Rebuilding a nanobody's grip on a SnoaL-like domain, one round at a time

The target is a SnoaL-like domain-containing protein from a candidate bacterial phylum, and its sequence is: MKRMVTRTFATSDDFTRALQSRPEKGGAMELQALADRQAIVDTVVRWASALDAKDWAAARSCFTDEVETDYGDLRGTGAERLSADAFVELRRRALERLTTHHASTNHLVTLDGDRATCASAMLIHRLDPARAADNTFDTLAHYTHTLVRTPQGWRISRVRQAVAWNRGNAAIHSGAAGAR
The binder is a nanobody of 125 residues, and its starting sequence is: QVQLQESGGGTVQPGGSLKLSCSAAPEKLFSFAYTGWFRQAPGQEREFVAGISGSRGSTYYADSVKGRFTISRDNAMNAVYLQMNSVKAEDTAVYYCAATYSPEYFKLPEFYAYWGQGTQVTVSS

Backbone model:
């Protein structure tokens, strides 16, 4: 028995009308919703993969022209807004010299028409190959990505991060080159 | 290879004012996620004083200086400033300008890659 479908219908007539129209329309809408959910997860994963590949054009393609960011849990601050080009450039400056893996996991999509959110967890491994020791910095963070449907597909318009923990040498994350 | 240079430190009486400057080269300060001021008193850890975002110039302050200090940025001069008003003895410290590309943790000194050499501010009667 599905608890999610136990919400009370207004009347028997309302319930009957929903069922009678649902099979034909519901099937097409369910297929579109499945396709949208897959595309949303693919966009979040593509972003993570592009960072590791240092494919900044692919990274940029994952976003709307403006991006809102909220890293407030450790910063204790509100959101910032910047162009996607500026956002990706900050990532390039921080990561281009590192070997990284952004393991995006536990995706949960909430779809609402032309908007969506994707909650996920990310294990981020960073290695600085220019350092002989103390050369890693790892993060577990929870993300909420807000996405919007555009003519070119789903795009991320907002990134919210809540860090659970960090391990290692924080100087690696700051984007410093050659600091040993 | 970004270089930051502070200036404007010195001795000031309690209740007085002082303006610190930080210049950068070759990178533009607005290209960083944050530029900030930190300070360190003898025997203390470096602590956040004020920060300004590269994106929209949003400003942030430690509670101990809020209402007394103002951070600002001049993009044409590629400089960031700290206007220190109503200074107190507790403001005596070496003040450092710092910059980071990482938007996370901008109040934590260990997450800043680029640092100036520091400028001494001494509040004395």
């Amino acid at each position: 028995m599905k608890r999610m479908v136990t919400r009370t219908f207004a009347t028997s007539d309302d319930f009957t009308r929903a069922l009678q129209s649902r099979p034909e329309k519901g099937g097409a809408m369910e297929l579109q919703a499945l396709a949208d959910r897959q595309a949303i997860v693919d966009t979040v994963v593509r972003w993570a993969s592009a960072l590791d590949a240092k494919d900044w054009a692919a990274a940029r393609s994952c976003f709307t022209d403006e991006v809102e960011t909220d890293y407030g849990d450790l910063r204790g601050t509100g959101a910032e807004r910047l162009s996607a080009d500026a956002f990706v450039e900050l990532r390039r400056r921080a990561l281009e010299r590192l070997t990284t893996h952004h393991a995006s996991t536990n995706h949960l999509v909430t779809l609402d028409g032309d908007r969506a959110t994707c909650a996920s967890a990310m294990l981020i491994h960073r290695l600085d190959p220019a350092r002989a020791a103390d050369n890693t910095f790892d993060t577990l963070a929870h993300y909420t990505h807000t996405l919007v449907r555009t003519p070119q597909g789903w795009r991320i318009s907002r990134v919210r991060q809540a860090v659970a923990w960090n391990r290692g040498n924080a100087a690696i994350h700051s984007g410093a080159a050659g600091a040993r | 290879q970004v270089q930051l240079q502070e200036s404007g430190g010195g001795t000031v009486q309690p209740g007085g004012s002082l303006k610190l400057s930080c210049s950068a080269a070759p990178e533009k300060l607005f290209s960083f996620a944050y530029t900030g001021w930190f300070r360190q008193a003898p025997g203390q850890e470096r602590e956040f004083v004020a920060g300004i975002s590269g994106s929209r110039g949003s400003t942030y302050y430690a509670d101990s200086v809020k209402g007394r200090f103002t951070i600002s940025r001049d993009n044409a001069m590629n400089a960031v400033y700290l206007q220190m008003n109503s200074v107190k003895a507790e403001d005596t410290a070496v003040y450092y300008c710092a910059a980071t590309y990482s938007p996370e943790y901008f109040k934590l000194p260990e997450f800043y890659a680029y640092w100036g050499q520091g400028t001494q501010v001494t509040v004395s009667s």

Residues are numbered sequentially along each chain, so the binder's numbers don't follow an antibody scheme. The structures are models, and each change in binding is judged by how favorably a structure prediction model rates the interface, not by a lab experiment.

The site mixes charge with grease. On the target, Glu80 sits near Arg81, Arg91 and Arg93, while Tyr71, Leu90, Phe137, Val163 and Ala170 offer surfaces to pack against. In the starting model, the nanobody's second loop (CDR2) sends Ser53, Ser55, Ser58 and Tyr60 to hydrogen-bond with the target's Glu80. Its first loop (CDR1) pairs Glu27 with the target's Arg93. The long third loop (CDR3) covers the rest, from Tyr101 to Ala113. Each round tests one or two replacements on the running best, the strongest design so far by prediction.

1. What does serine 102 to threonine, in CDR3, do to the starting design? Result: predicted affinity increases, and threonine is carried forward. Ser102 packs on the target's His173 and hydrogen-bonds to its backbone. Thr102 keeps the packing but loses that hydrogen bond, while the binder's Tyr101 now also packs on the target's Leu90. Threonine's extra methyl group probably suits the contact with the histidine.

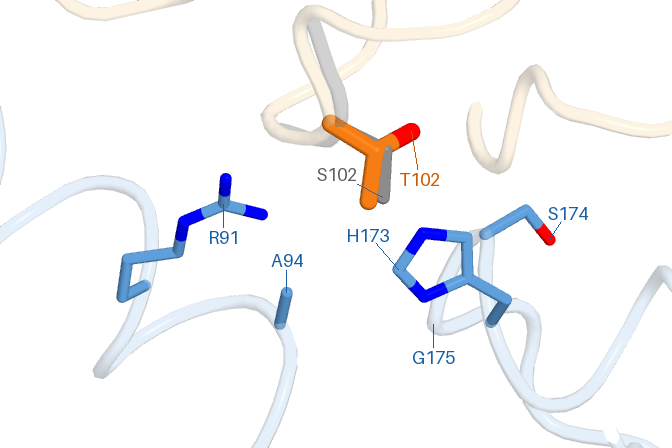
Serine 102 to threonine, with the old side chain in gray, the new one in orange, and target residues including His173 and Ser174 in blue. Only one of the repeated predictions is pictured each time, with dashes for its possible hydrogen bonds; some don't hold up in repeat predictions, and the text doesn't count them.

2. Can alanine 113, near the end of CDR3, become asparagine? Result: predicted binding is far weaker, so alanine stays. Ala113 packs on the target's Ser174, Gly175 and Ala176. Asn113 adds a hydrogen bond to the backbone of Ser174 but no longer packs on Ala176. The contacts alone don't account for so large a drop; a bulkier, polar side chain may simply fit poorly here.

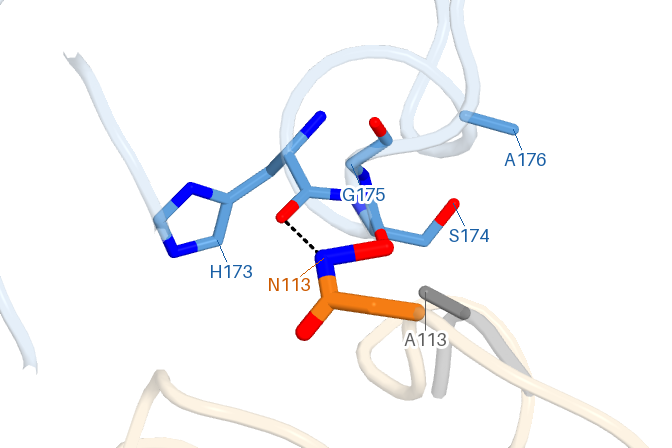
Alanine 113 to asparagine, beside the target's Ser174, Gly175 and Ala176.

3. What follows from glutamate 104 to tyrosine, in the middle of CDR3? Result: predicted affinity falls sharply, and the running best is unchanged. Glu104 forms a salt bridge with the target's Arg91, hydrogen-bonds to His173 and packs on Tyr71. With Tyr104 the model finds no placement it trusts, so no new contacts can be read. The likely reason is that tyrosine has no negative charge to offer the arginine.

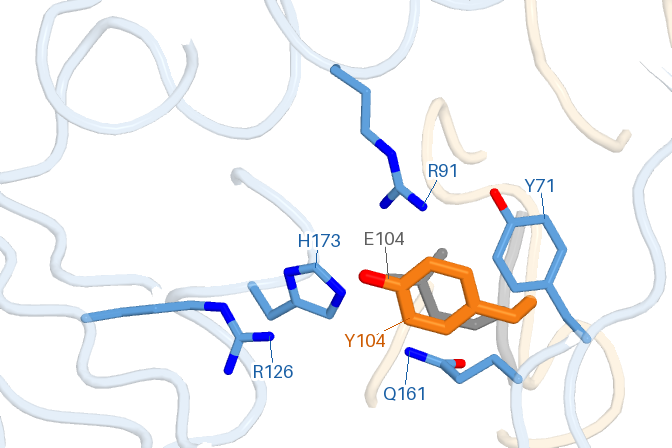
Glutamate 104 to tyrosine, laid onto the earlier design's pose, near the target's Tyr71, Arg91 and His173.

4. How does the design take two CDR3 replacements, tyrosine 101 to arginine and glutamate 110 to aspartate? Result: predicted binding is much weaker, and neither is kept. Tyr101 packs on the target's Leu90 and Arg93 and hydrogen-bonds to Arg93, while Glu110 packs on Ala170. The model loses confidence in the pose. An arginine at 101 would bring positive charge up to Arg93, which probably hurts, but the pair can't be separated.

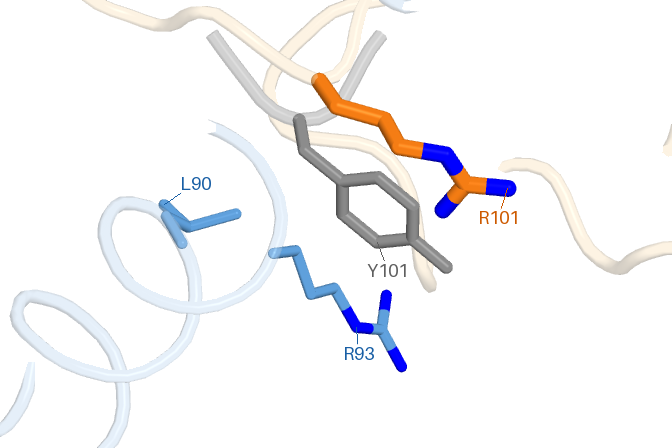
Tyrosine 101 to arginine, facing the target's Leu90 and Arg93.

5. What if arginine 56 in CDR2 goes to glycine while threonine 102 goes to phenylalanine? Result: a large predicted loss, and the running best stands. Arg56 packs on the target's Arg81, despite the like charges, and hydrogen-bonds to the backbone of Ala79. Thr102 packs on His173. No reliable pose emerges for the double variant. Glycine gives up the whole side chain at 56 and phenylalanine is much larger than threonine at 102; either could be to blame.

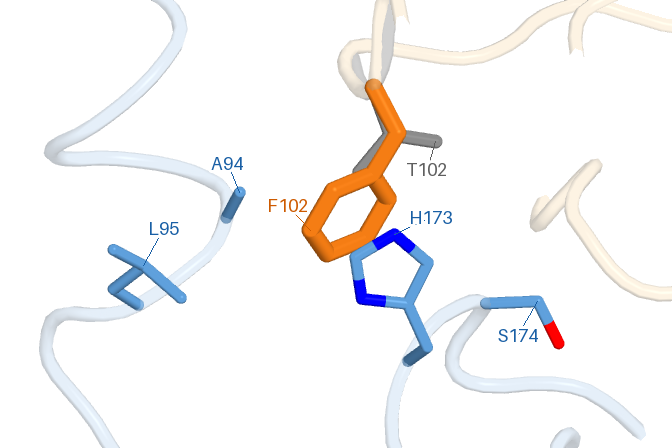
Threonine 102 to phenylalanine, near the target's Ala94, His173 and Ser174.

6. And arginine 56 to aspartate, on its own? Result: predicted affinity again drops a long way, and arginine remains. Asp56 loses the contacts with the target's Ala79 and Arg81 and sits close to Glu80, where two negative charges probably repel. The binder's Ser58 also loses its hydrogen bond to Glu80, and Glu104 its bond to His173. Tyr34 gains a hydrogen bond to Glu80 and Phe106 packs on Arg75, without making up the difference.

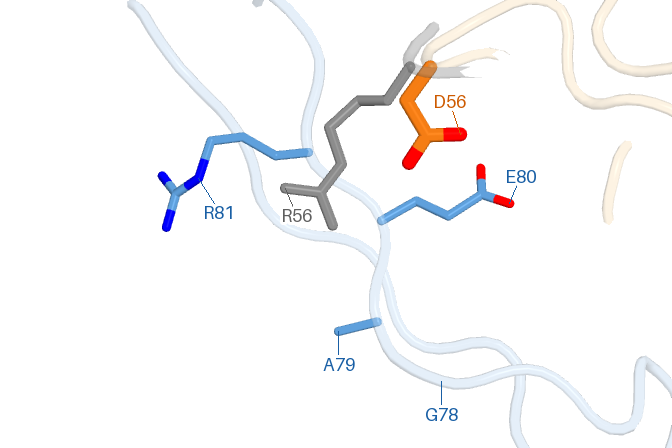
Arginine 56 to aspartate, near the target's Ala79, Glu80 and Arg81.

7. Do glutamate 110 to tyrosine and phenylalanine 111 to arginine work together in CDR3? Result: predicted binding is far weaker, and both are dropped. Glu110 packs on the target's Ala170; Phe111 packs on Phe137, Ala170 and His173. The variant has no dependable pose. Placing a charged arginine where an aromatic ring meets greasy neighbors is a plausible cause, though the tyrosine may share it.

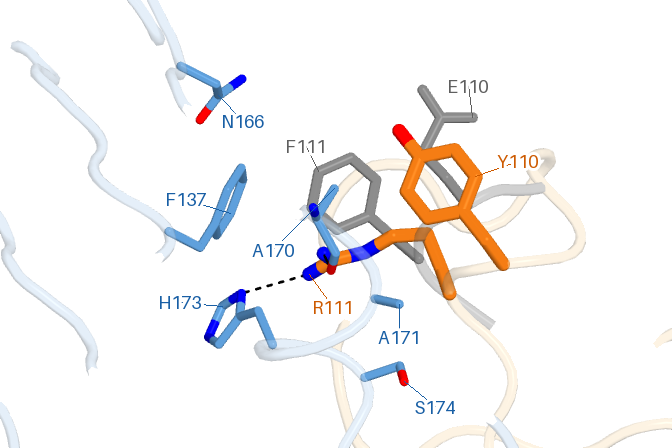
Glutamate 110 to tyrosine and phenylalanine 111 to arginine, around the target's Phe137, Ala170 and His173.

8. What do two new acids do, serine 55 to aspartate in CDR2 and tyrosine 112 to aspartate in CDR3? Result: predicted affinity drops heavily, and the running best is kept. Ser55 hydrogen-bonds to the target's Glu80, whereas Tyr112 only grazes Ser174. The model can't place the variant with confidence. Aspartate at 55 would probably be repelled by Glu80, but the round doesn't isolate it.

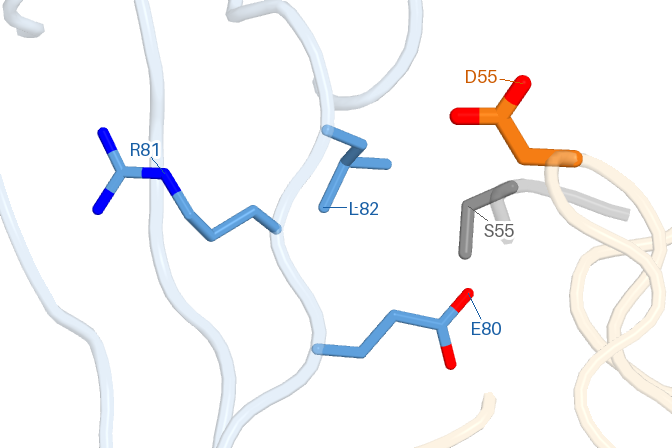
Serine 55 to aspartate, beside the target's Glu80, Arg81 and Leu82.

9. Is there room for serine 55 to tryptophan, paired with tyrosine 101 to glutamate? Result: once more predicted binding is far weaker, and the design reverts. The small Ser55 and its hydrogen bond to the target's Glu80 give way to a very large side chain, and Tyr101 gives up its ring, which packs on Leu90 and Arg93. The pose is not trustworthy, so which change does the harm stays open.

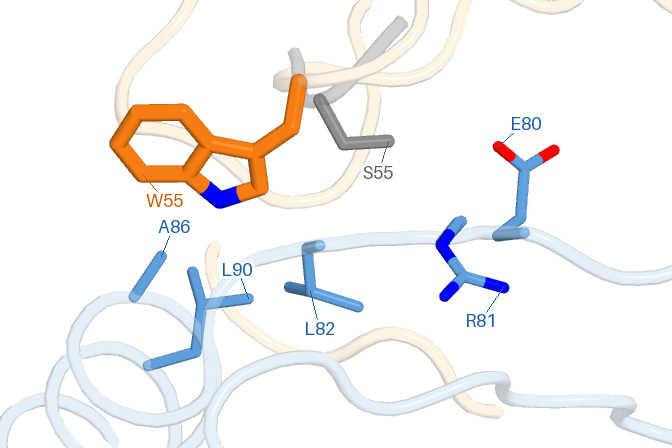
Serine 55 to tryptophan, near the target's Glu80, Leu82 and Leu90.

10. What about serine 55 to glycine together with tyrosine 101 to proline? Result: a steep predicted loss, and neither goes forward. Glycine has no side chain to hydrogen-bond with the target's Glu80, and proline has no aromatic ring to lay against Leu90 and Arg93. Both losses probably matter, but with no confident pose their shares can't be told apart.

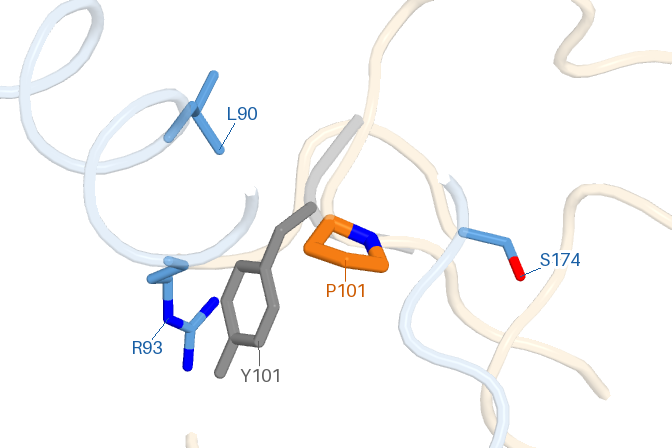
Tyrosine 101 to proline, near the target's Leu90, Arg93 and Ser174.

11. How do proline 103 to leucine and tyrosine 114 to phenylalanine, both in CDR3, fare? Result: predicted affinity increases, and both join the running best. Pro103 packs only on the target's Tyr71; Leu103 packs on Tyr71, Phe87 and Leu90. Residue 114 has no steady target contact before or after. The wider greasy contact of leucine is the likelier source of the gain, though the two were not tried apart.

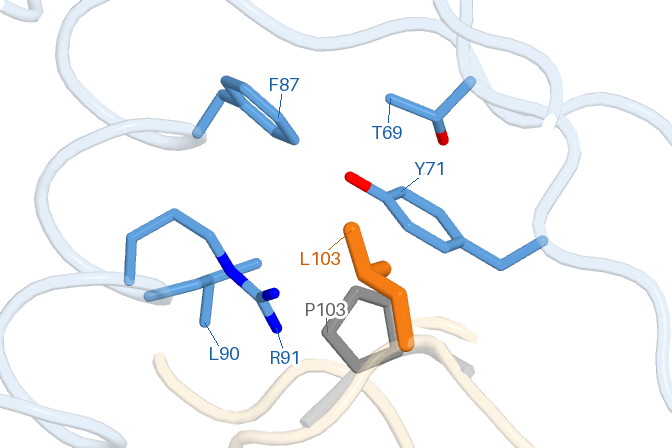
Proline 103 to leucine, among the target's Tyr71, Phe87 and Leu90.

12. Can tyrosine 34 in CDR1 become arginine while arginine 56 becomes tryptophan? Result: predicted binding is about level, so the running best stays as it is. Tyr34 packs on and hydrogen-bonds to the target's Glu80; Arg34 forms a salt bridge with it instead. Trp56 also hydrogen-bonds to Glu80 and packs on Leu82 and Leu90, but Ser55 loses its own bond to Glu80. Gains and losses seem to cancel.

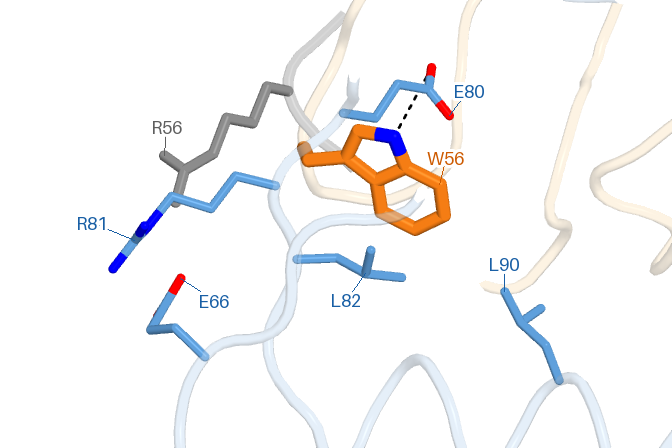
Arginine 56 to tryptophan, near the target's Glu80, Leu82 and Leu90.

13. What happens with phenylalanine 32 to asparagine in CDR1 and tyrosine 105 to asparagine in CDR3? Result: predicted affinity falls by a wide margin, and both are discarded. Phe32 hardly meets the target's Leu90, while Tyr105 packs on Val163 and Asn166 and hydrogen-bonds to Asn166. The pose becomes unreliable. Losing the aromatic ring at 105 is a reasonable suspect, since Phe32 has little contact to lose.

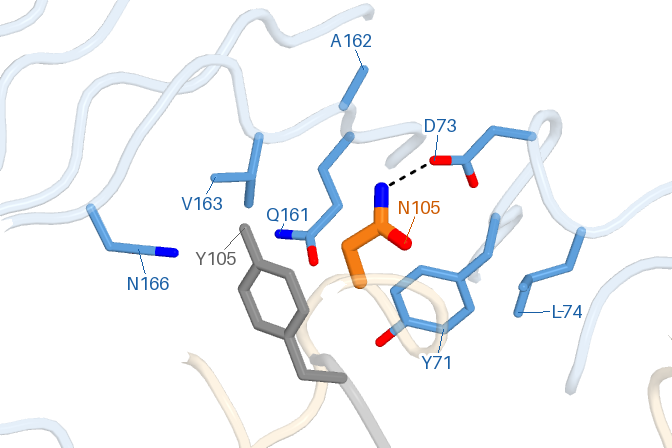
Tyrosine 105 to asparagine, around the target's Val163 and Asn166.

14. Next come serine 58 to arginine in CDR2 and alanine 113 to glycine in CDR3: what do they do? Result: predicted binding is stronger, and both are carried forward. Ser58 hydrogen-bonds to the target's Glu80; Arg58 packs on Glu80 and Thr77 and hydrogen-bonds to the backbone of Thr77 and Gly78. Gly113 bonds to Ser174 through its own backbone. Tyr101 gains contacts with Ala94 and Ser174, while Glu104 loses its salt bridge with Arg91 and Tyr105 its bond to Asn166. Arginine's longer reach may help, but the credit is shared.

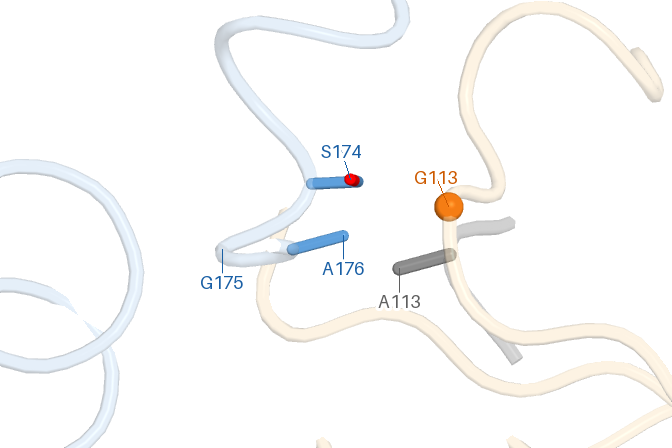
Alanine 113 to glycine, beside the target's Ser174, Gly175 and Ala176.

15. Does phenylalanine 114 to serine change anything? Result: predicted affinity decreases, and phenylalanine stays. In the running best Phe114 now packs on the target's Gly175 and Ala176, and Ser114 makes no steady contact. Tyr101 also loses its contacts with Ala94 and Ser174, and Ser55 its bond to Glu80. The small, polar serine probably can't replace the greasy packing.

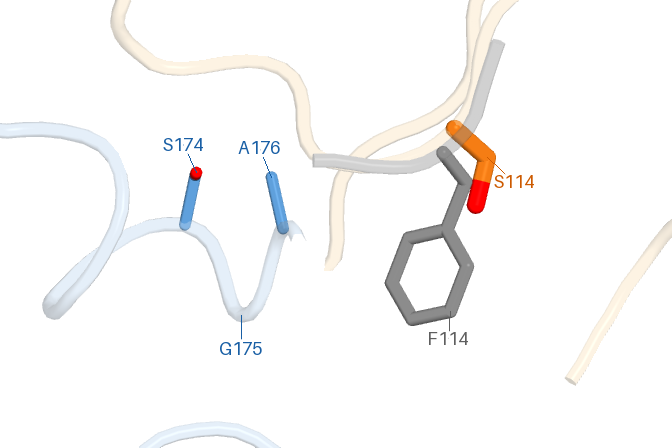
Phenylalanine 114 to serine, near the target's Gly175 and Ala176.

16. Does residue 105 need its hydroxyl, or will tyrosine 105 to phenylalanine do? Result: predicted binding is stronger, and phenylalanine becomes part of the running best. Tyr105 packs on the target's Asp73 and Val163; Phe105 keeps Val163 and packs on Gly72. By this stage the hydroxyl makes no hydrogen bond to the target, so shedding a polar group while keeping the ring probably suits this greasy contact.

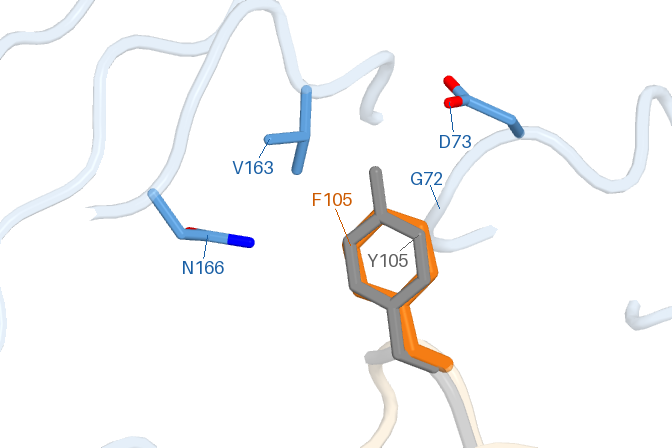
Tyrosine 105 to phenylalanine, near the target's Gly72, Asp73 and Val163.

17. What do phenylalanine 111 to isoleucine and tyrosine 112 to phenylalanine do side by side? Result: predicted binding is weaker, and neither is kept. Phe111 packs on the target's Phe137 and Ala170; Ile111 keeps Ala170 and gains His173 but misses Phe137. Tyr101 loses contacts with Arg91, Ala94 and Ser174, although Glu104 regains its salt bridge with Arg91. Losing the ring at 111 may be the cause, but the pair leaves this unsettled.

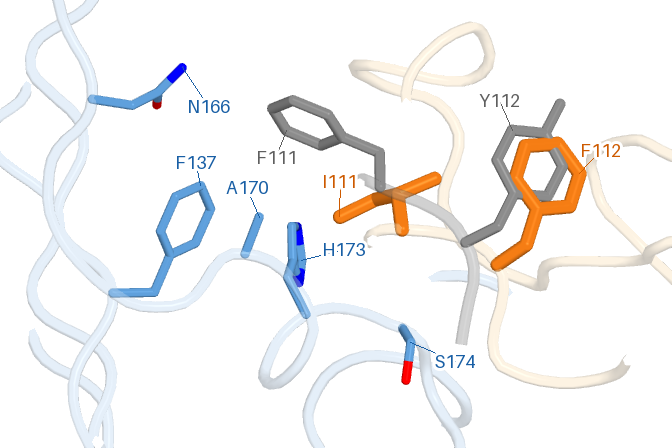
Phenylalanine 111 to isoleucine and tyrosine 112 to phenylalanine, near the target's Phe137, Ala170 and Ser174.

The overall best is the design from round 16, with a predicted affinity far above the start. It carries Arg58, Thr102, Leu103, Phe105, Gly113 and Phe114, and its sequence is: QVQLQESGGGTVQPGGSLKLSCSAAPEKLFSFAYTGWFRQAPGQEREFVAGISGSRGRTYYADSVKGRFTISRDNAMNAVYLQMNSVKAEDTAVYYCAATYTLEFFKLPEFYGFWGQGTQVTVSS

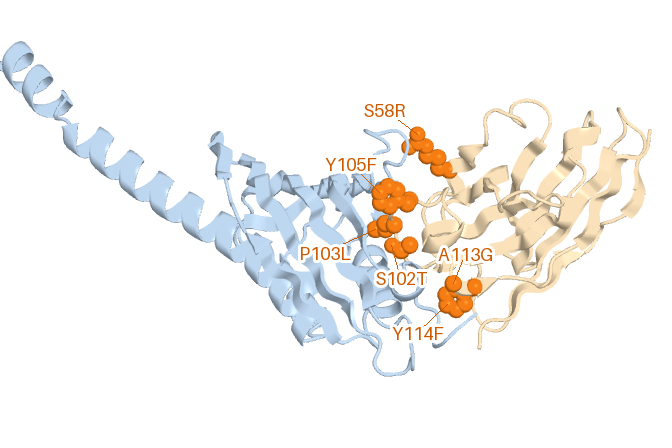
The whole final complex, with the target in pale blue, the binder in pale orange, and the side chains that differ from the start as orange spheres.

What does this target want from a binder? The predictions favor small or polar CDR2 side chains around the target's Glu80, where Ser53, Ser55 and Tyr60 hydrogen-bond in the final model. Avoid an acid at 56: aspartate alone costs a great deal there, while tryptophan, paired with Arg34, roughly breaks even. All three replacements of Ser55 do badly, but always beside a change in CDR3. Arginine at 58 looks useful, though it arrived together with Gly113.

In CDR3, the predictions favor greasy or aromatic side chains at most contact points. Phenylalanine suits 105 against Val163, and 114 against Gly175 and Ala176. Leucine at 103 probably helps near Tyr71 and Phe87. Tyr101 and Phe111 are best left alone, although every test of them came with a partner. Threonine suits 102, beside His173. Keep 113 small, since asparagine fares badly there, and keep glutamate at 104, even though its partners shift between Arg91, His173 and Gln161 from model to model. Glu27, never varied, holds its salt bridge with Arg93 in both the first and final models.